# Side-chain swaps in an antibody Fv against a YopX domain protein

The target is a YopX protein domain-containing protein from Bacillales.

Target sequence: MIKNGNYCIFKGEEYEMTEDMDGNLLILTDNPLSIKEGFIDRFNSKVFSKIVTPHEITNCYSIRTKGKLDGKVVNISKETTDQYYIGTSDSIIAQELGLEQTDKYYYDKWIPKDQVEVFEEKIDIKF

Starting Fv, numbered sequentially along each chain: VH: EVQLVESGGGLVQPGGSLRLSCAASGFPFILFDMNWVRQAPGKGLEWVGFIGNEFNGGTTEYSTSVKGRFTISRDNSKNTLYLQMNSLRAEDTAVYYCARESGGYILAFWGQGTLVTVSS VL: DIQMTQSPSSLSASVGDRVTITCRASSSIDYVHWYQQKPGKAPKLLIYDTSTLKSGVPSRFSGSGSGTDYTLTISSLQPEDFATYYCQQDDYYPWTFGQGTKLEIK

Computed backbone of the complex, before any changes:
């Protein structure tokens, strides 16, 4: 499936990580047993989160699923059986690929999978 | 804790150049869009521009007042944001703030600023 | 460019007063953000996305509005609220701030 996110290792397990508006680092899981490890359901969403510090986590990385189309690199956010939803914030690339503005600073469009070369971009995160 | 510390301000003559730095710490710098905002003495805030994060190729946007004269860059290995200012004018005299976005486009974290004075 | 016009440019008020600051955009936008700046200090985010208070901001602050007209309200002014307040739009580049509203103690 399409993978886009930031991740880290906390106590030997991989978690998705994010930041709240105060700059606190959060790790996320949908596993309700995580409550025993100090996670809480902050948003009543059945997504459990825990505030962590950089020294409590290791091996942090970011993964983005990208596509190459007509020599241009785009983001891939979702898929159907035969299409990818591609997008970019670059208005020049968007114009050249015929993407539609669907958000104030973003352009995207469904496109057949056979037109796109898919790859993952992984970058180590350092604190 | 998120920290942003600007440096490189000083006195410069009209037509001169100056490079500002913003040292970032306490967050994974490469994941965040970074901004410059300035404030002339006794005046309001003016957005100068931004540079995108690692995943958008470091795209930039500039205010109309500085476009073509100022260049925003970043060195992700040094966790440092730069503002190269060329062809400086008296109206560029300001405190220059480094700011980091949160939740998309929201300037949630600010440095304390560095003063640039453009005067003959 | 979207121009942001604040009203009033300055005002004097007493502790306990209700204060309203308005921000008008030159064309329709979706959100504004509000910043507080005290003398000699960097701006500090108070309210984002028109009405959401940043963590640690007292509940006497509130924001509202839509389209071209936005409002920051302080329901009961406190001594620490004397500052300059700025609205800001991020719907269109270049991002723009209002000219500021200076709030002084009477």
């Amino acid at each position: 499936m399409i993978k886009n996110g930031n991740y880290c290792i906390f106590k030997g397990e991989e978690y998705e990580m994010t930041e709240d508006m105060d700059g606190n680092l959060l790790i996320l899981t949908d596993n309700p047993l995580s409550i025993k490890e100090g996670f809480i359901d902050r948003f009543n969403s059945k997504v459990f989160s825990k505030i962590v510090t950089p020294h409590e986590i290791t091996n942090c990385y970011s993964i983005r699923t990208k596509g190459k189309l007509d020599g241009k690199v785009v983001n891939i956010s979702k898929e159907t059986t035969d299409q990818y939803y591609i997008g970019t914030s670059d208005s020049i690339i968007a114009q050249e690929l015929g993407l539609e503005q669907t958000d104030k600073y973003y352009y995207d469009k469904w496109i057949p999978k056979d037109q796109v070369e898919v790859f993952e971009e992984k970058i180590d995160i350092k604190f | 804790e998120v920290q942003l510390v600007e440096s490189g301000g000083g006195l410069v003559q009209p037509g001169g150049s100056l490079r500002l730095s913003c040292a970032a710490s306490g967050f994974p710098f490469i994941l965040f869009d970074m901004n410059w905002v300035r404030q002339a003495p006794g005046k309001g805030l003016e957005w100068v521009g931004f540079i995108g994060n690692e995943f958008n190729g470091g795209t930039t946007e500039y205010s109309t007042s500085v476009k073509g004269r100022f260049t925003i860059s970043r060195d992700n290995s040094k966790n440092t944001l730069y503002l190269q200012m060329n062809s400086l004018r008296a109206e560029d005299t300001a405190v220059y703030y480094c700011a980091r976005e949160s939740g998309g486009y929201i300037l949630a974290f600010w440095g304390q600023g560095t003063l640039v004075t453009v005067s003959s | 460019d979207i121009q942001m016009t604040q009203s009033p440019s300055s005002l004097s008020a007493s502790v306990g007063d209700r204060v309203t600051i308005t921000c008008r955009a030159s064309s329709s936008i979706d959100y504004v953000h509000w910043y507080q700046q005290k003398p000699g200090k960097a701006p500090k985010l108070l309210i984002y996305d028109t009405s959401t208070l940043k963590s640690g901001v007292p509940s006497r602050f509130s924001g509202s509005g839509s389209g071209t007209d936005y409002t920051l309200t302080i329901s009961s002014l406190q001594p620490e609220d004397f500052a300059t307040y700025y609205c800001q739009q991020d719907d269109y580049y270049p991002w723009t701030f209002g000219q500021g509203t200076k709030l002084e103690i009477k």

All structures here are computed, so every effect on binding is a prediction and not a measurement.

## The loops around target Met21, Tyr105 and Ile125

Round 1 swaps heavy-chain Gly103→Tyr in CDR-H3, and the predicted effect is negative. Glycine only grazes target Met21, whereas tyrosine packs against it and hydrogen-bonds to its backbone. However, target Tyr105 loses its packing with heavy-chain Tyr105 and its backbone hydrogen bonds with light-chain Asp91 and Tyr92. The added bulk may disturb this neighbouring site, and the starting design remains the parent, the best design so far.

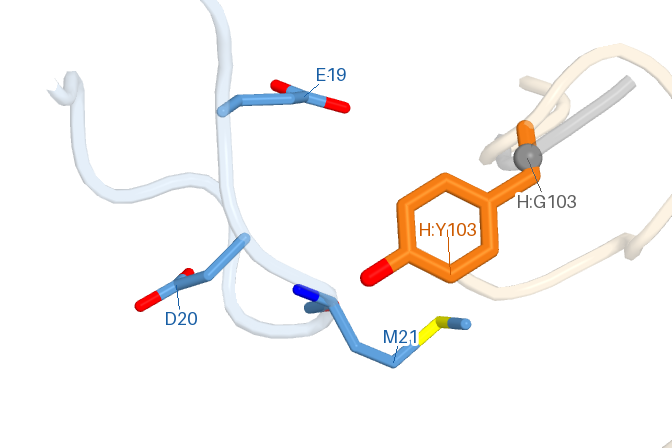
Heavy-chain Gly103→Tyr beside target Glu19, Asp20 and Met21, with the old side chain gray, the new one orange and target residues blue. The close-ups each come from a single predicted structure, whose polar contacts are dashed; some don't hold up in repeat predictions, and the text doesn't count them.

In round 2, light-chain Tyr93→Arg in CDR-L3 is predicted to be helpful and gives a new parent. Both side chains rest against target Tyr105, so the contacts alone do not explain the gain. Arginine can lay its positive charge over an aromatic ring, which is one possible reason.

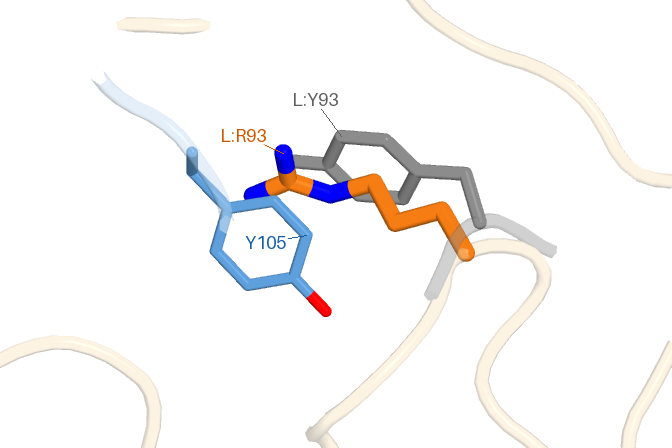
Light-chain Tyr93→Arg beside target Tyr105.

Round 3 tries heavy-chain Leu31→Phe in CDR-H1, which scores below the parent and is dropped. Phenylalanine keeps leucine's contact with target Ile125 and also reaches target Ser62. Touching more of the target is evidently not enough, and the rigid ring may fit this surface less well than a branched aliphatic side chain.

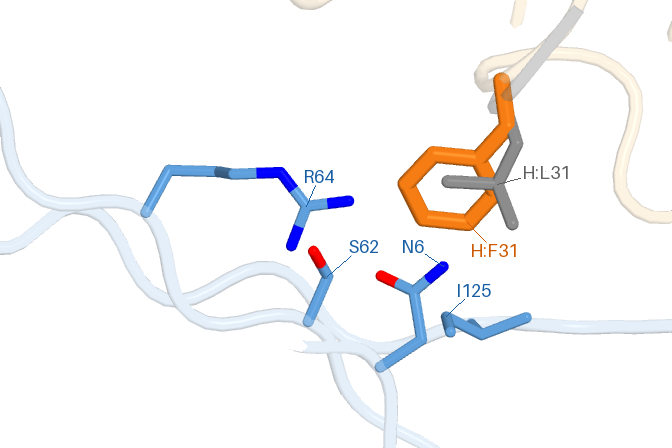
Heavy-chain Leu31→Phe among target Asn6, Ser62, Arg64 and Ile125.

Round 4 combines heavy-chain Ile30→Val and Ser102→Ala with light-chain Tyr31→Glu, and the modelled interaction gets stronger. In CDR-L1, a tyrosine with no stable partner becomes a glutamate that forms a salt bridge with target Lys104. Heavy-chain Ala102 lies against target Met21 as serine did, but offers it a less polar surface. Heavy-chain Val30, like isoleucine, only brushes target Ile123, while the adjacent Leu31 gains contact with target Ser62. The charge pair is a plausible source of the gain, although no swap is isolated. All three pass into the new parent.

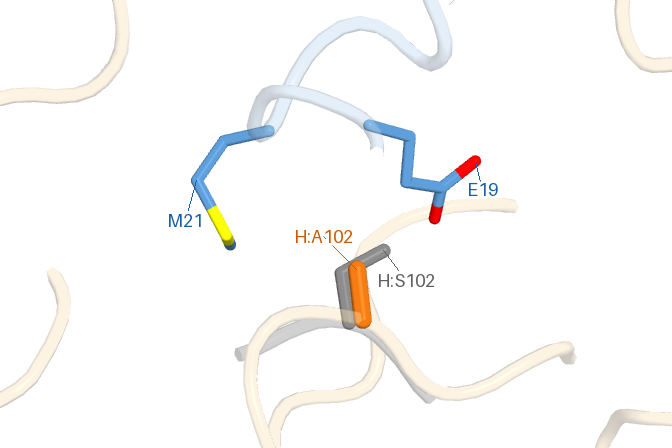
Heavy-chain Ser102→Ala beside target Glu19 and Met21.

Heavy-chain Pro28→Gly and Tyr105→Ala, paired in round 5, are predicted to be harmful. Proline in CDR-H1 sits against target Ile125 and Phe127, which glycine scarcely reaches, and alanine in CDR-H3 gives up the tyrosine's packing with target Lys104 and Tyr105. Light-chain Asp30 replaces Glu31 as a partner of target Lys104, and heavy-chain Ile106 leaves target Met21. Both swaps remove packing surface, so either could be responsible, and neither is kept.

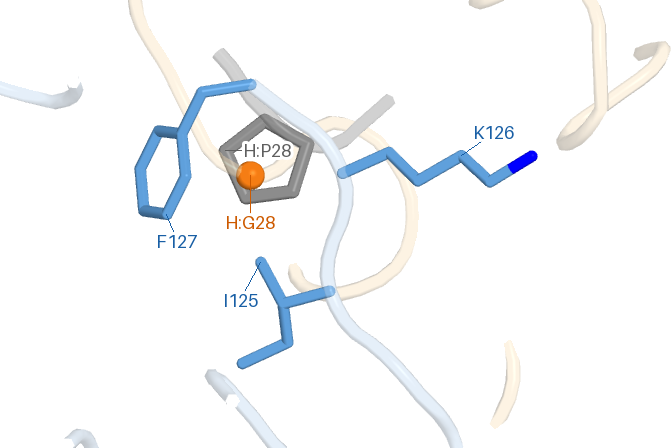
Heavy-chain Pro28→Gly beside target Ile125, Lys126 and Phe127.

Round 6 introduces heavy-chain Glu54→Tyr and Asn56→Met with light-chain Arg93→Asn, and the variant scores below the parent. CDR-H2 gains contacts: Tyr54 retains the packing with target Ile123 and hydrogen-bonds to target Glu121, while Met56 reaches target Ser89 from a previously unengaged position. Against this, light-chain Asn93 hardly meets target Tyr105, light-chain Glu31 loses its salt bridge, and heavy-chain Phe55 loses its backbone hydrogen bond with target Lys66. The losses appear to outweigh the gains, and the parent stands.

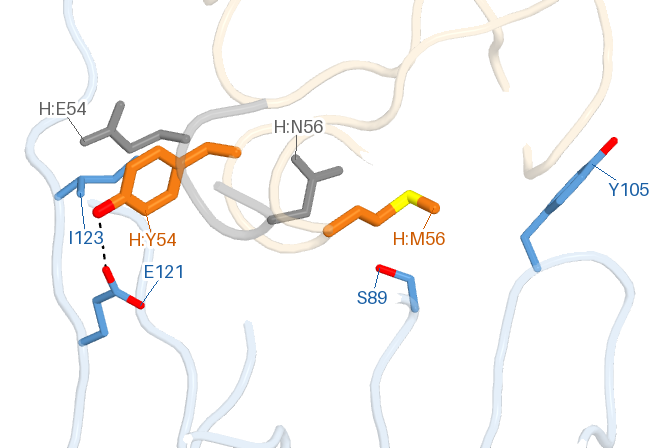
Heavy-chain Glu54→Tyr and Asn56→Met with target Ser89, Tyr105, Glu121 and Ile123.

In round 7, heavy-chain Leu31→Ala and Tyr105→Trp accompany light-chain Tyr92→Ser, with a strongly negative predicted effect. Tryptophan still lies against target Lys104 and Tyr105, and serine preserves the backbone hydrogen bond with target Tyr105. Alanine, however, no longer reaches target Ser62 or Ile125, and light-chain Asp91 loses its bonds with target Lys104 and Tyr105. Shortening the leucine is a likely contributor, though the other swaps may share the cost. The set is discarded.

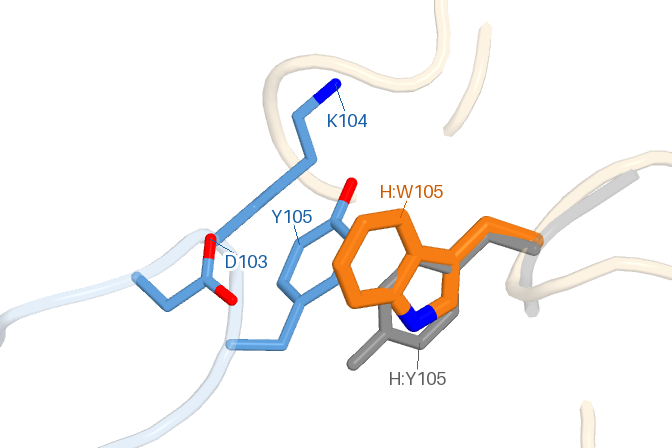
Heavy-chain Tyr105→Trp beside target Asp103, Lys104 and Tyr105.

## The patch at target Glu19 and Met21

With heavy-chain Ala102→Ile and light-chain Tyr48→Phe in round 8, the modelled interaction gets weaker. Both positions, the first in CDR-H3 and the second in the framework, stay in contact with target Met21. Yet heavy-chain Ile106 loses that methionine, and heavy-chain Leu31 loses target Ser62. The larger side chain at 102 may crowd the site, or the tyrosine hydroxyl may matter. The parent is unchanged.

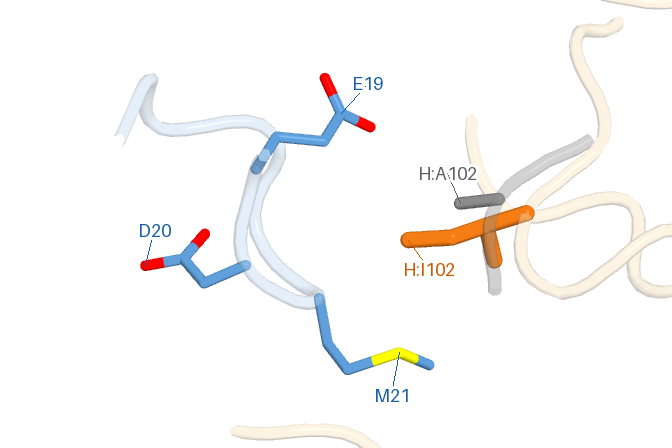
Heavy-chain Ala102→Ile beside target Glu19, Asp20 and Met21.

Round 9 makes the heavy-chain swaps Leu31→Met and Arg100→Val, which score far below the parent and are not retained. In the parent, leucine contacts target Ser62 and Ile125, and arginine in CDR-H3 forms a salt bridge with target Glu19. The variant cannot be placed reliably on the target, so its contacts are unknown. Valine cannot supply the charge pair, which makes it a reasonable suspect, but the methionine may also contribute.

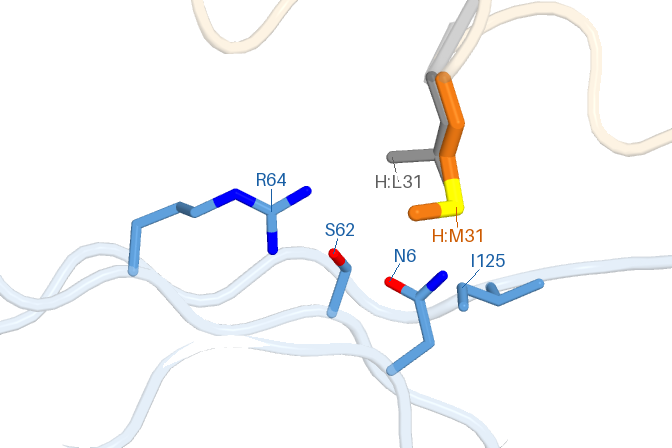
Heavy-chain Leu31→Met, overlaid on the parent's pose, with target Asn6, Ser62, Arg64 and Ile125.

## The light chain at target Lys104 and Tyr105

Round 10 joins heavy-chain Val30→Ala to light-chain Asp91→Thr and Trp95→Gly, a combination predicted to be very harmful. In the parent's CDR-L3, Asp91 makes a salt bridge with target Lys104 and a backbone hydrogen bond with target Tyr105, to which light-chain Trp95 also hydrogen-bonds. Threonine keeps only a glancing contact and glycine has no stable one. Alanine gives up just a marginal contact with target Ile123, so the light-chain losses seem the likelier cause. None of the swaps is carried forward.

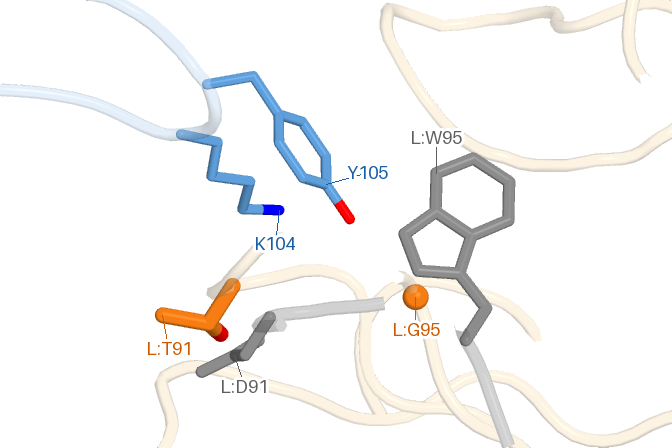
Light-chain Asp91→Thr and Trp95→Gly beside target Lys104 and Tyr105.

For light-chain Glu31→Asp, Tyr48→Asn and Asp91→Tyr in round 11, the predicted effect is negative. Asp31 keeps the charge but loses the salt bridge with target Lys104, perhaps because it is shorter. Tyr91 leans on that lysine without pairing with its charge, and Asn48 largely withdraws from target Met21. Light-chain Asp30 picks up a salt bridge with the lysine, apparently without making up the difference, and the parent stays.

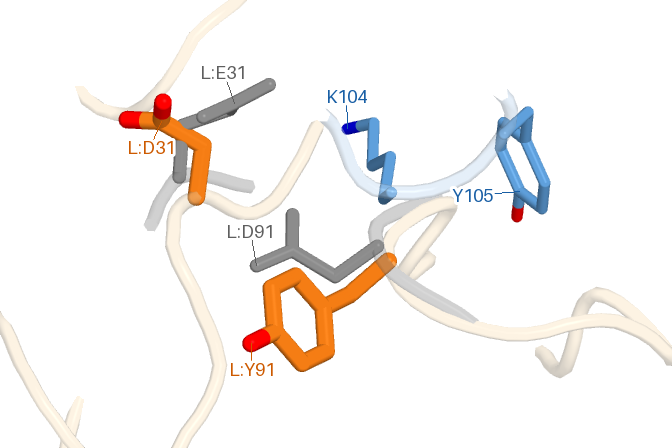
Light-chain Asp91→Tyr and Glu31→Asp beside target Lys104 and Tyr105.

## CDR-H2 and the target strands

Round 12 swaps heavy-chain Phe55→His and Asn56→Asp, and the result scores above the parent. Histidine preserves phenylalanine's packing with target Ser62, Arg64, Glu121 and Ile123, along with the backbone hydrogen bond to target Lys66. It adds contact with target Ile63 and hydrogen bonds to target Ser62 and Glu121. A ring bearing nitrogen atoms plausibly suits this partly polar surface better than a hydrocarbon ring. Asp56 just reaches target Arg64, where asparagine had no lasting contact, and may add some charge attraction. The two effects cannot be separated, and both swaps enter the parent.

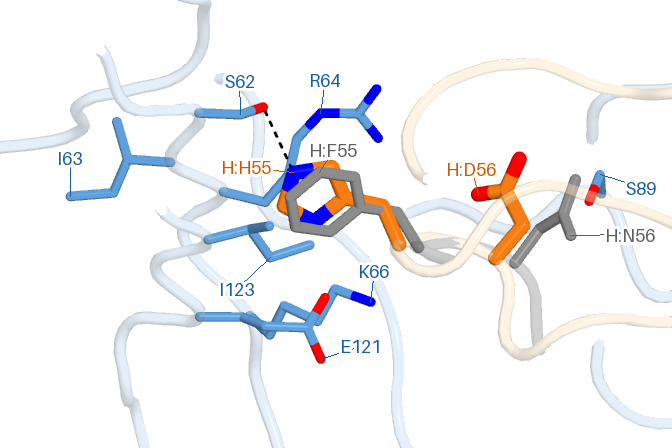
Heavy-chain Phe55→His and Asn56→Asp among target Ser62, Arg64, Lys66, Glu121 and Ile123.

## CDR-H3, CDR-H1 and CDR-L3

In round 13, heavy-chain Arg100→Asn is paired with light-chain Arg93→Tyr, and the modelled interaction gets much weaker. No dependable pose emerges, and the pair is rejected. In the parent, these arginines meet target Glu19 and Tyr105, respectively. Restoring tyrosine undoes round 2, but the starting design had a defined interface with that residue. Since round 9 also lacks both heavy-chain Arg100 and a reliable pose, the missing salt bridge is the more probable cause.

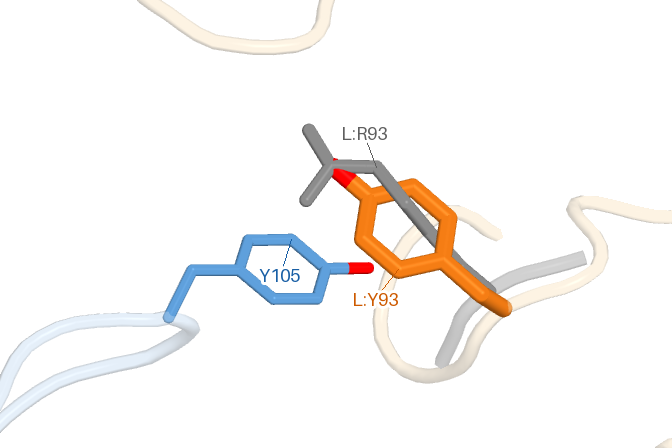
Light-chain Arg93→Tyr, overlaid on the parent's pose, beside target Tyr105.

Round 14 tests heavy-chain Leu31→Gly alone, and the swap is predicted to be strongly harmful. Leucine in this parent nestles against target Ser62, Ile123 and Ile125, and glycine holds none of them. Heavy-chain Val30 gains packing with target Ile123, but seems a poor substitute. Together with round 3, this suggests that the hydrophobic patch needs a side chain of leucine's size and shape. Leucine is retained.

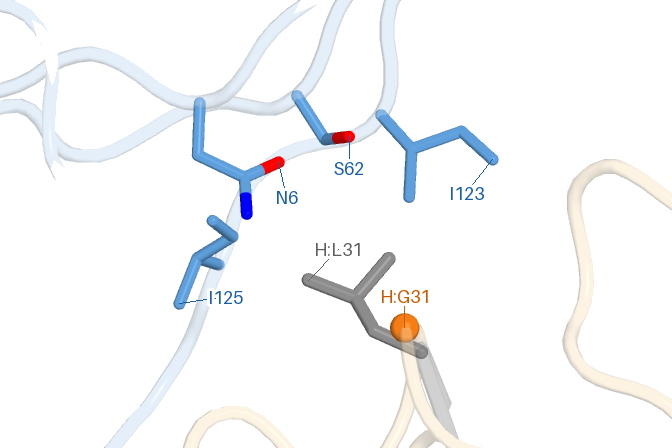
Heavy-chain Leu31→Gly among target Asn6, Ser62, Ile123 and Ile125.

Light-chain Arg93→Thr, in round 15, scores below the parent and is set aside. Threonine still contacts target Tyr105, so no lost partner accounts for the result. Arginine outscores both tyrosine and threonine in single swaps, which is consistent with a benefit from its charge or flexible reach.

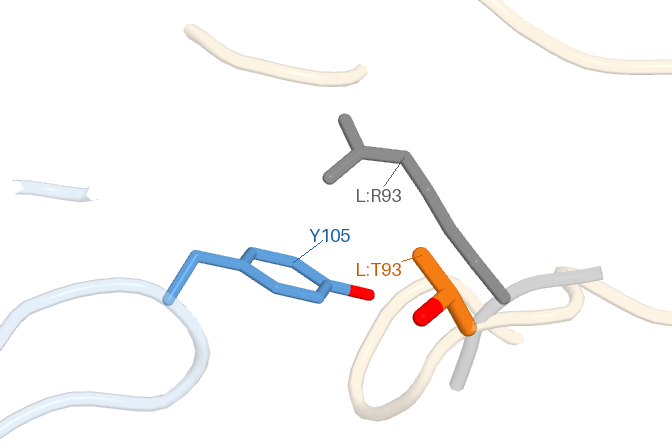
Light-chain Arg93→Thr beside target Tyr105.

## The interface as a whole

The best design is the parent established in round 12, which scores far above the start and has a confidently predicted interface. It carries heavy-chain Ile30→Val, Phe55→His, Asn56→Asp and Ser102→Ala, with light-chain Tyr31→Glu and Tyr93→Arg.

Final Fv: VH: EVQLVESGGGLVQPGGSLRLSCAASGFPFVLFDMNWVRQAPGKGLEWVGFIGNEHDGGTTEYSTSVKGRFTISRDNSKNTLYLQMNSLRAEDTAVYYCAREAGGYILAFWGQGTLVTVSS VL: DIQMTQSPSSLSASVGDRVTITCRASSSIDEVHWYQQKPGKAPKLLIYDTSTLKSGVPSRFSGSGSGTDYTLTISSLQPEDFATYYCQQDDYRPWTFGQGTKLEIK

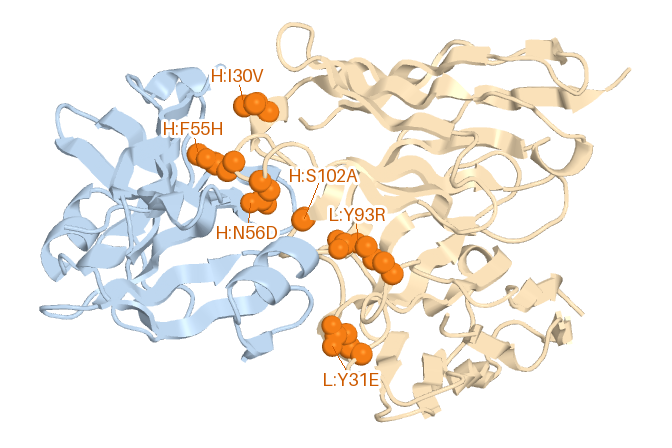
The whole final complex, with the target pale blue, the binder pale orange and side chains that differ from the start as orange spheres.

Along the target strands, the predictions favor a branched hydrophobic residue, heavy-chain Leu31, against target Ile123 and the nearby Ile125, and a polar ring, heavy-chain His55, between target Ser62 and Glu121. They favor a positive heavy-chain Arg100 opposite target Glu19. Around target Met21, the preferred arrangement has a small heavy-chain Ala102 alongside heavy-chain Ile106 and light-chain Tyr48. Target Lys104 is best matched by the acidic light-chain Glu31, Asp90 and Asp91, and target Tyr105 by light-chain Arg93 and Trp95, the CDR-L3 backbone and heavy-chain Tyr105.

Single swaps argue against glycine or phenylalanine at heavy-chain 31, tyrosine at heavy-chain 103, and tyrosine or threonine at light-chain 93. Combined swaps argue, less directly, against removing heavy-chain Arg100, trimming heavy-chain Pro28 and Tyr105, or giving up light-chain Asp91 and Trp95. Overall, the predictions favor adding matched polar contacts while preserving the existing packing, and disfavor bulk that gains a contact at the expense of another site.